Designing a minibinder against a thioredoxin-like protein

The target is a thioredoxin-like fold domain-containing protein from Pseudomonadota. Its site consists mostly of loops, with some helical residues, and offers both exposed backbone and hydrophobic side chains.

Target sequence: MNPTWRRREWLLGVGLAGTLPAALAAEGALPVPSSMAGALAAALARREPLVVMASLAGCPFCRIVREHYLLPAWREGMAVVQIDFRDPRPVRDWEGRVTTQGALVKELGVTVAPTVLFFGRAGREVAERLSGSYISDFYGAYLDQRMAQARAAVRA

Starting minibinder, 64 residues: QYYKYYYDKKLYKKFYKEFKKLYKEAKKQGLKGKPVPEVWVDPDNKVVYFEVDGLRFVFPYDDD

Backbone model:
């Protein structure tokens, strides 16, 4: 016999309502945000910039950036979320308005996949975005440089 | 080989402008060699692929 449905629903609701604004990632996936401002607020609370990957489904260059660079960094504490080109899933923009991930990518002025963006206070970009991918070590060095710059801006 | 340059001239110029911007930045970071890009279009997925000297990206486009 179940306890009262109110208690069961409340516990499930509280658990879901108490989670971070970004959905928890499954194995091998970056978190998907429900709200850009919410994801940013969570990152800033940890004195971290919010890193946003704009990815295109089926893009092998996007898979490389995600799997080789962003997923390991996310596991080590980098605040990272992913939004996808052409994706109709809802997301709240910086102002709390509901849009789609695909529309948000366009609103951010992102034209190529992959692109990685670095946001700080007030949703401002605090380091130059990274567009495309590179074979070998160049990408990691660029990411490290951008993160150092973005962290300095957020922690100033 | 994908069919290249079949579509809108404005779209082609935008692709090339974006590529030139990215490649210029990569050269400042030590990427060397002549920028002779390999460009190919996948019209089924409406994407343009660019690759030169290890720099790679995909440009998704809309129908006109």
């Amino acid at each position: 016999m179940n306890p009262t449905w109110r208690r069961r629903e409340w516990l499930l609701g509280v658990g879901l309502a108490g989670t971070l604004p970004a959905a928890l990632a499954a194995e091998g996936a970056l978190p998907v945000p429900s709200s850009m401002a919410g994801a940013l607020a969570a990152a800033l609370a940890r004195r971290e910039p919010l890193v946003v990957m704009a990815s295109l489904a089926g893009c092998p260059f996007c898979r490389i950036v995600r799997e080789h660079y962003l997923l390991p960094a996310w596991r080590e504490g980098m605040a990272v979320v992913q939004i996808d080109f052409r994706d109709p899933r809802p997301v709240r923009d910086w102002e709390g308005r509901v849009t789609t991930q695909g529309a948000l990518v366009k609103e951010l002025g992102v034209t190529v996949a992959p692109t990685v963006l670095f946001f700080g206070r007030a949703g401002r970009e605090v380091a130059e975005r990274l567009s495309g991918s590179y074979i070998s070590d160049f990408y990691g060095a660029y990411l490290d440089q951008r993160m150092a710059q973005a962290r300095a801006a957020v922690r100033a | 080989q994908y069919y290249k340059y079949y579509y809108d001239k404005k779209l082609y110029k935008k692709f090339y402008k974006e590529f030139k911007k990215l490649y210029k930045e990569a050269k400042k970071q030590g990427l060397k060699g002549k920028p002779v890009p390999e460009v190919w279009v996948d019209p089924d997925n409406k994407v343009v692929y660019f690759e030169v000297d290890g720099l790679r990206f995909v440009f998704p486009y809309d129908d006109d």

All structures here are modeled, and every effect on binding is an estimate that no experiment has tested. Each step is compared with the baseline, the best design so far.

In the starting model, the binder's third strand pairs with the target backbone. Binder Glu25 lies near the like-charged target Glu128, Gln29 rests on target Tyr142, and Val47 grazes target Leu56 and Arg86. In which direction does E25K+Q29D+V47A move binding?

Prediction: Upward, and this becomes the baseline. The binder shifts: Asp29 has no steady partner, but Asn45, Glu51 and Phe57 gain contacts with target Ala57, Ile135 and Ser131, respectively. Relief of charge repulsion may contribute, though no substitution is isolated.

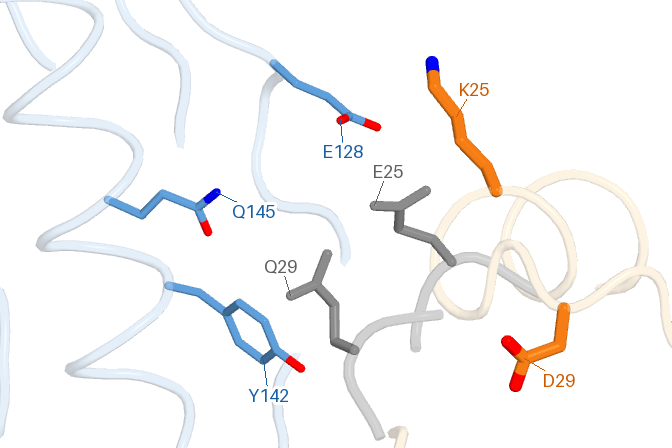
E25K and Q29D near target Glu128, Tyr142 and Gln145, with old side chains gray, new ones orange and target residues blue. These views use one predicted model apiece and draw its polar contacts as dashes; only those that persist from model to model count as bonds in the text.

Binder Lys25 grazes target Glu128, and Asn45 hydrogen-bonds to target Ala57 and Arg86. On the third strand, Leu55 meets target Tyr134, and Arg56 lies against target Phe61 and Ile135. Would K25E+N45D+L55N+R56Y be preferred over the baseline?

Prediction: No, the baseline binds far better. The variant cannot be placed reliably. Losing a hydrophobic contact and adding negative charge are both plausible causes.

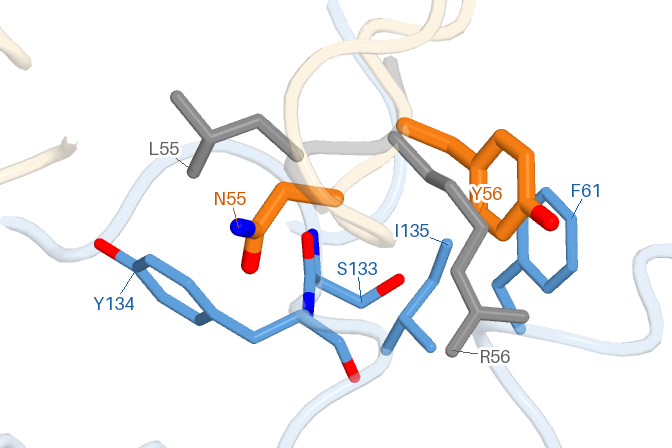
R56Y and L55N, laid onto the earlier pose, by target Phe61, Tyr134 and Ile135.

Binder Leu55 touches target Tyr134, and Phe59 touches target Val112. How would L55Y+F59L change engagement?

Prediction: It weakens engagement greatly, leaving no convincing complex. Tyrosine may be too bulky at one position, or leucine too small at the other.

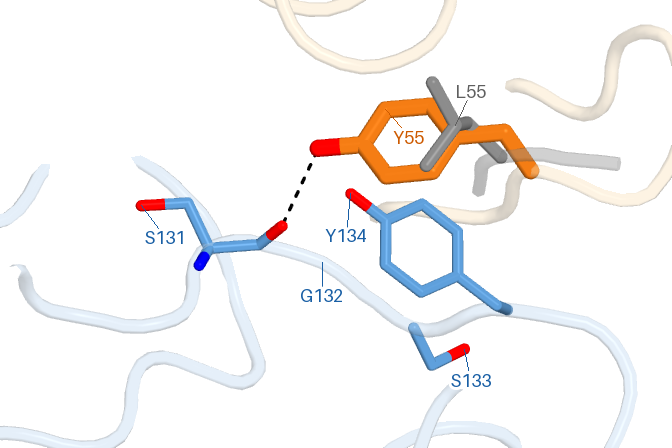
L55Y beside target Ser131 through Tyr134.

Binder Glu18 hydrogen-bonds to target Thr111, and the Lys46 backbone to target Arg86. Ala47 grazes target Leu56, while Arg56 covers target Phe61 and Ile135. Which way does binding go with E18Q+K46Q+A47S+R56E?

Prediction: Sharply downward. The first three positions keep their contacts, but Glu56 only brushes target Ser133, and the shifted binder loses backbone pairing. A carboxylate probably suits this hydrophobic patch poorly.

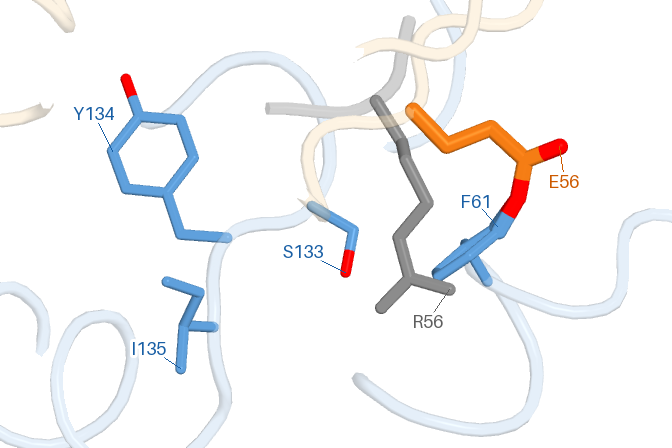
R56E among target Phe61, Ser133 and Ile135.

Binder Tyr12, in the helix, and Val36, in a loop, have no steady target partner; Ala47 skims target Leu56. Would Y12A+V36N+A47V be preferred?

Prediction: No, the baseline binds better. Contacts at these positions are unchanged. Elsewhere the binder gains contacts with target Tyr142 and Arg146 but loses others with Ala57, Cys59 and Ile135, suggesting an indirect effect.

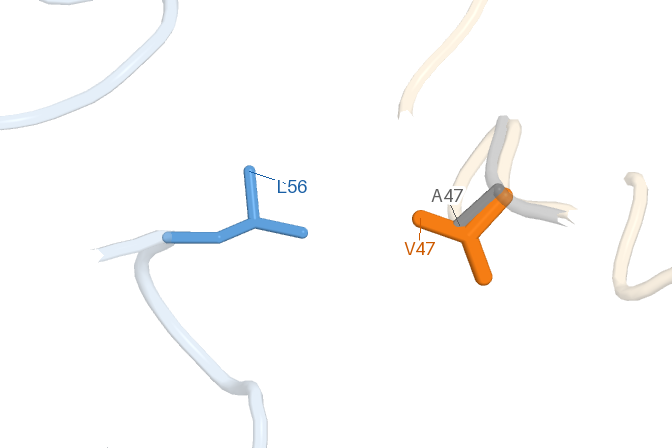
A47V near target Leu56, with the old binder laid onto the new pose.

Binder Asp53 sits in the loop before the third strand, without lasting target contact. How would D53N change engagement?

Prediction: It weakens engagement severely, and no reliable pose emerges. The contacts do not explain this.

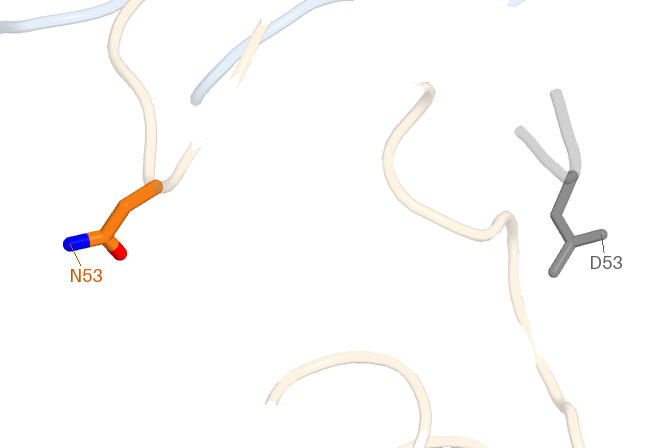
D53N laid onto the earlier pose, with no target residue close enough to draw.

Leu22, on the binder's helix, leans on target Val112. In which direction does L22Q move binding?

Prediction: Downward. Gln22 keeps that contact and hydrogen-bonds to target Ser131, while binder Asn45 loses its bond to target Ala57. The new bond may not repay the cost of stripping water from an amide.

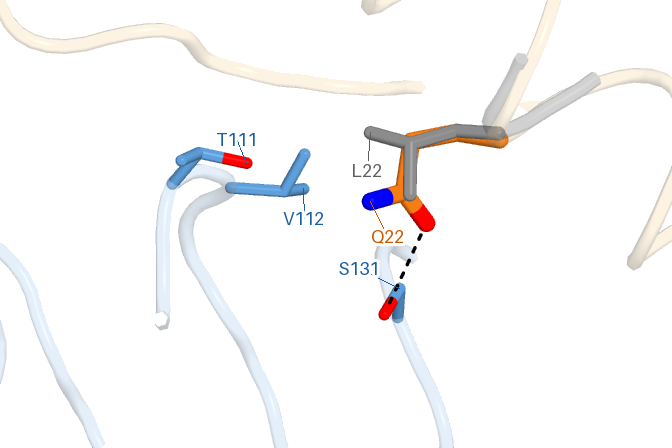
L22Q near target Thr111, Val112 and Ser131.

Binder Asn45 bonds to the backbone of target Ala57, and Phe57 lies over target Val112, Ser131 and Gly132. Would N45D+F57Y be preferred?

Prediction: No, the baseline binds better. Tyr57 keeps the ring's contacts, but Asp45 loses the Ala57 bond. Either that loss or the added hydroxyl could be responsible.

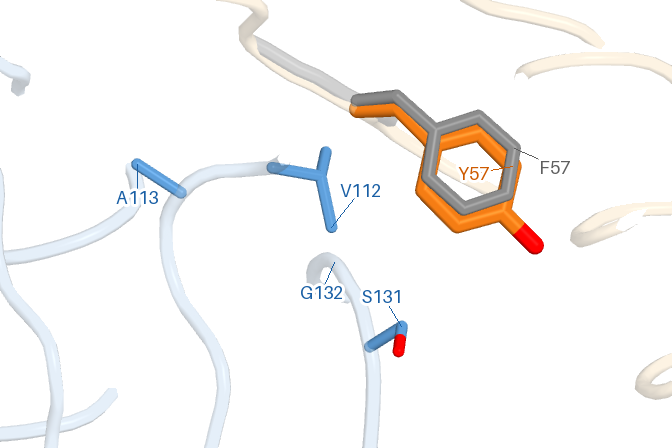
F57Y by target Val112, Ala113, Ser131 and Gly132.

Binder Tyr49 meets target Phe61, Gly54 pairs backbones with target Ile135, and Phe59 meets target Val112. How would Y49D+G54F+F59A change engagement?

Prediction: It weakens engagement greatly, with no dependable placement. Two aromatic contact residues are removed, and phenylalanine may strain a turn that suits glycine.

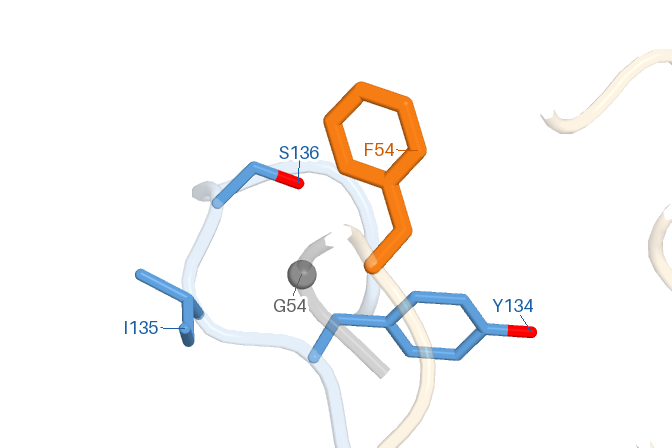
G54F laid onto the earlier pose, near target Tyr134, Ile135 and Ser136.

Binder Arg56 lies against target Phe61 and Ile135 and pairs backbones with target Ser133. Which way does binding go with R56Y alone?

Prediction: Upward, giving a new baseline. Tyr56 keeps those contacts, and its ring plausibly suits the nonpolar neighbors, although binder Glu51 and Val58 lose touch with them. The second step's loss therefore probably involved its other substitutions.

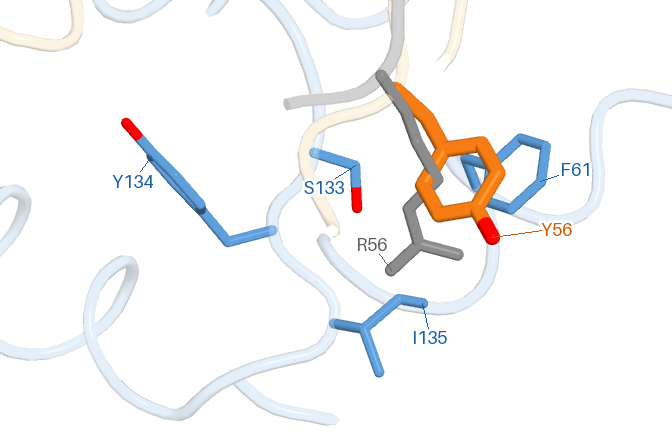
R56Y among target Phe61, Ser133 and Ile135.

Binder Lys28 sits near the like-charged target Arg146. Tyr49 touches target Phe61, Phe59 target Val112, and binder Pro60 target Leu56 and Phe85. Would K28M+Y49S+F59L+P60E be preferred?

Prediction: No, the baseline binds far better. No trustworthy complex forms in the model. Changing three packing residues likely outweighs any relief of repulsion.

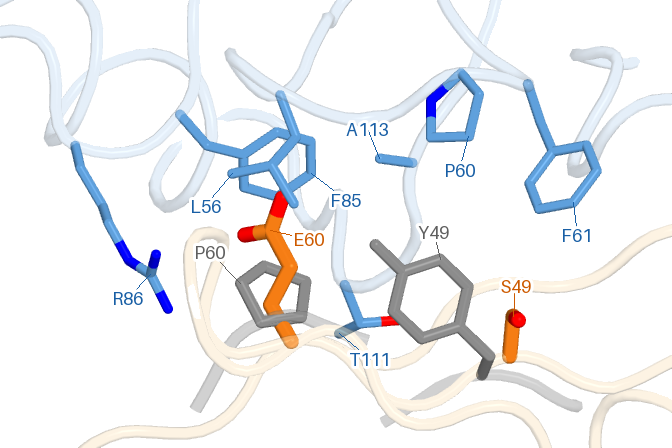
P60E and Y49S laid onto the earlier pose, near target Leu56, Phe61 and Phe85.

Binder Phe57 covers target Val112, Ser131 and Gly132 from the middle of the third strand. How would F57N change engagement?

Prediction: It weakens engagement greatly. Asn57 bonds to the backbone of target Ser133, but the binder shifts and Tyr56 leaves target Ile135. A small polar group apparently cannot replace the ring's broad surface.

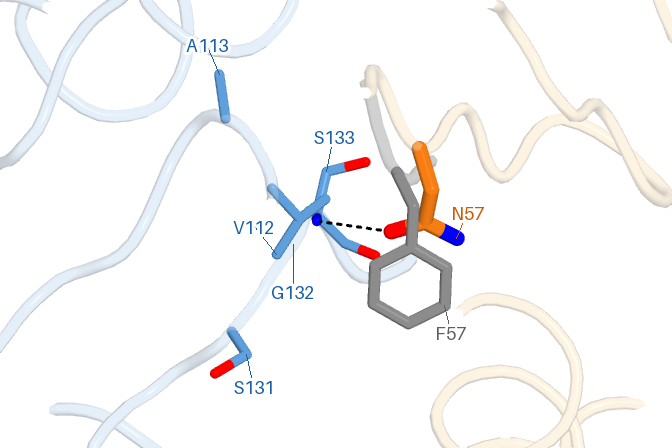
F57N near target Val112, Ser131, Gly132 and Ser133.

Binder Val36, Val52 and Asp53 lack steady target contacts, while Tyr56 touches target Phe61 and Ile135. In which direction does V36N+V52A+D53N+Y56R move binding?

Prediction: Upward, and all four enter the baseline. Arg56 keeps tyrosine's contacts, and the other three still have none. Binder Glu18 gains packing against target Thr111, and Val58 against target Phe61. Since D53N alone was harmful and arginine previously trailed tyrosine, context evidently matters, perhaps through the binder's own fold.

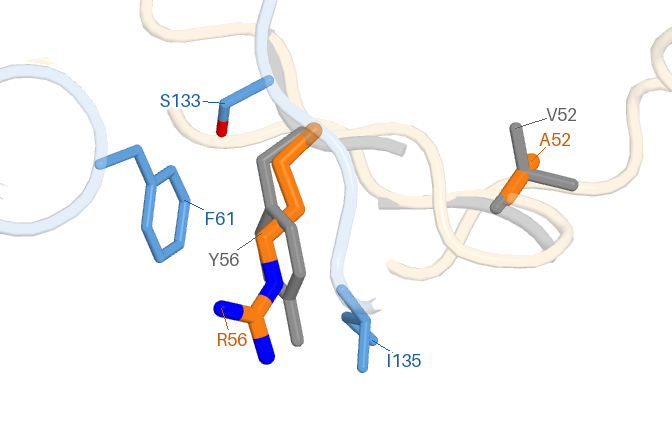
Y56R and V52A with target Phe61, Ser133 and Ile135.

Binder Asp29 now contacts target Tyr142 and forms a salt bridge with target Arg146. Leu11 has no steady partner, Leu55 meets target Tyr134, and binder Pro60 meets target Leu56 and Phe85. Would L11Y+D29N+L55Y+P60Y be preferred?

Prediction: No, the baseline binds far better. The variant's position is uncertain. Large rings may crowd both ends of the strand, and asparagine cannot form the salt bridge.

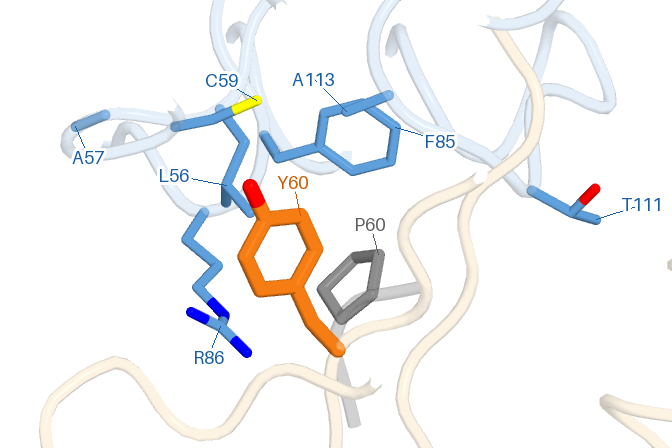
P60Y laid onto the earlier pose, near target Leu56, Phe85 and Arg86.

Binder Glu18 bonds to target Thr111, Leu31 grazes target Tyr134 and Tyr142, and Tyr49 rests on target Phe61. How would E18P+L31F+Y49K change engagement?

Prediction: It weakens engagement. Phe31 settles against target Tyr134 and Lys49 still reaches target Phe61, but Pro18 loses target Thr111. Proline may also distort the helix.

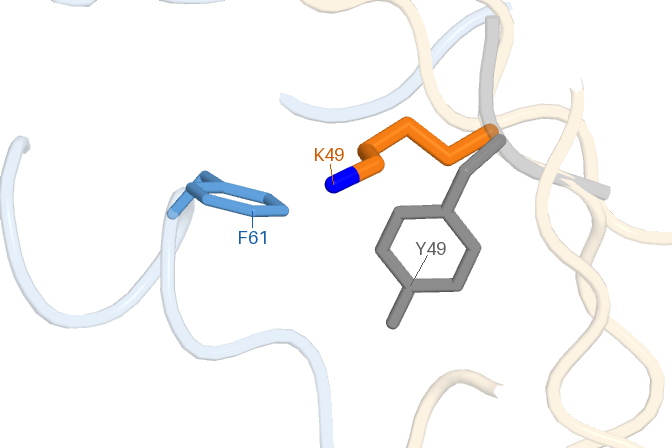
Y49K beside target Phe61, with the old binder laid onto the new pose.

Binder Leu55 touches target Tyr134, and Arg56 touches target Phe61 and Ile135. Which way does binding go with L55I+R56V?

Prediction: Upward, and both join the baseline. Ile55 and Val56 keep the same partners. Beta-branched side chains favor extended backbone, so the pair may steady the strand for pairing.

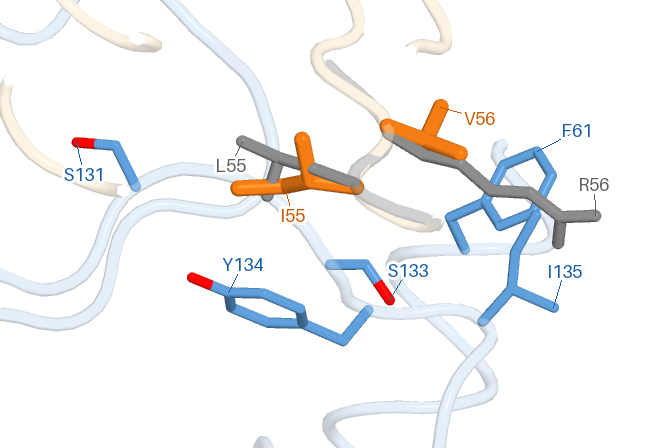
R56V and L55I by target Phe61, Tyr134 and Ile135, with the old binder laid onto the new pose.

Binder Ala26, in the helix, skims target Tyr134, and Ala47, in the second strand, skims target Leu56. Would A26I+A47G be preferred?

Prediction: No, the baseline binds better. Ile26 presses against target Tyr134 and binder Asn45 gains contacts, but Asp29 loses its bonds to target Tyr142 and Arg146. Added bulk may displace the helix, or glycine may loosen the strand.

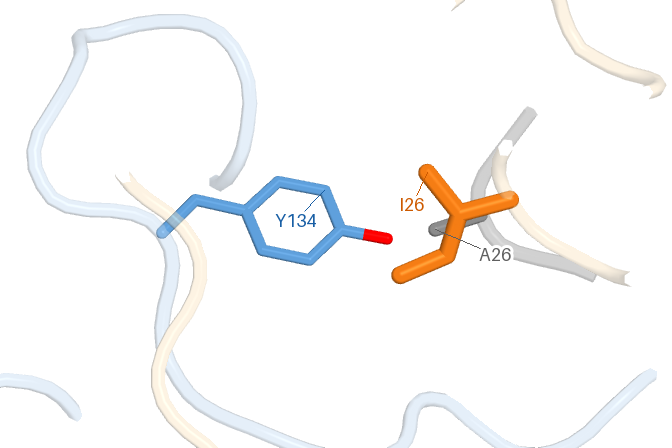
A26I beside target Tyr134.

Binder Glu51, on the second strand, lies against target Ile135. How would E51L change engagement?

Prediction: It leaves engagement about unchanged, so Glu51 stays. Leucine makes the same contact, suggesting that charge matters little here.

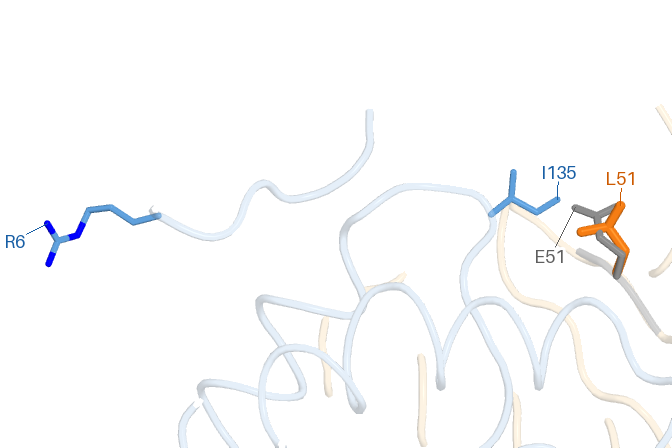
E51L near target Arg6 and Ile135.

The best design carries E25K+Q29D+V36N+V47A+V52A+D53N+L55I+R56V. It is predicted to bind far better than the start, with a confidently modeled interface.

Final sequence: QYYKYYYDKKLYKKFYKEFKKLYKKAKKDGLKGKPNPEVWVDPDNKAVYFEANGIVFVFPYDDD

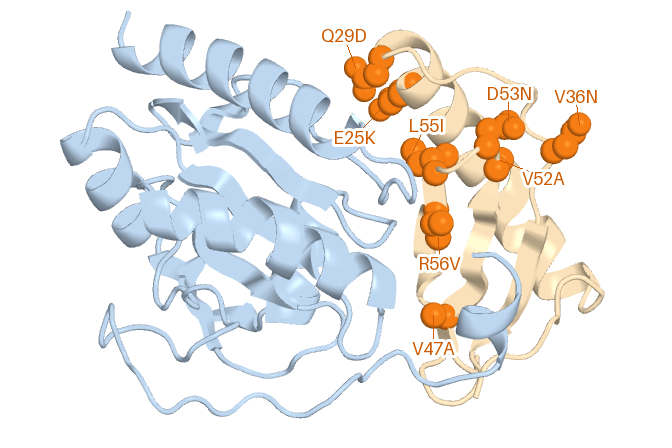
The final complex, with the target pale blue, the binder pale orange and side chains that differ from the start as orange spheres.

What, then, does this target want? The predictions favor backbone pairing from binder positions 54, 56 and 58 to target Ile135, Ser133 and Ala113, respectively, supported by nonpolar side chains. Binder Ile55 meets target Tyr134, Val56 meets target Phe61 and Ile135, Phe57 and Phe59 meet target Val112, and binder Pro60 meets target Leu56 and Phe85. Binder position 56 also accepts tyrosine or arginine. Around the strand, the favored design keeps hydrophobic Leu22 on target Val112, Tyr49 on target Phe61, Glu18 bonded to target Thr111, and Asp29 paired with target Arg146.

The predictions disfavor polar amides at binder positions 22 and 57. Less certainly, because the substitutions came in groups, they disfavor glutamate at 56, tyrosine or asparagine at 55, smaller residues at 59, and replacing Gly54 or Pro60. An extra hydrogen bond is not expected to make up for lost hydrophobic packing at this site.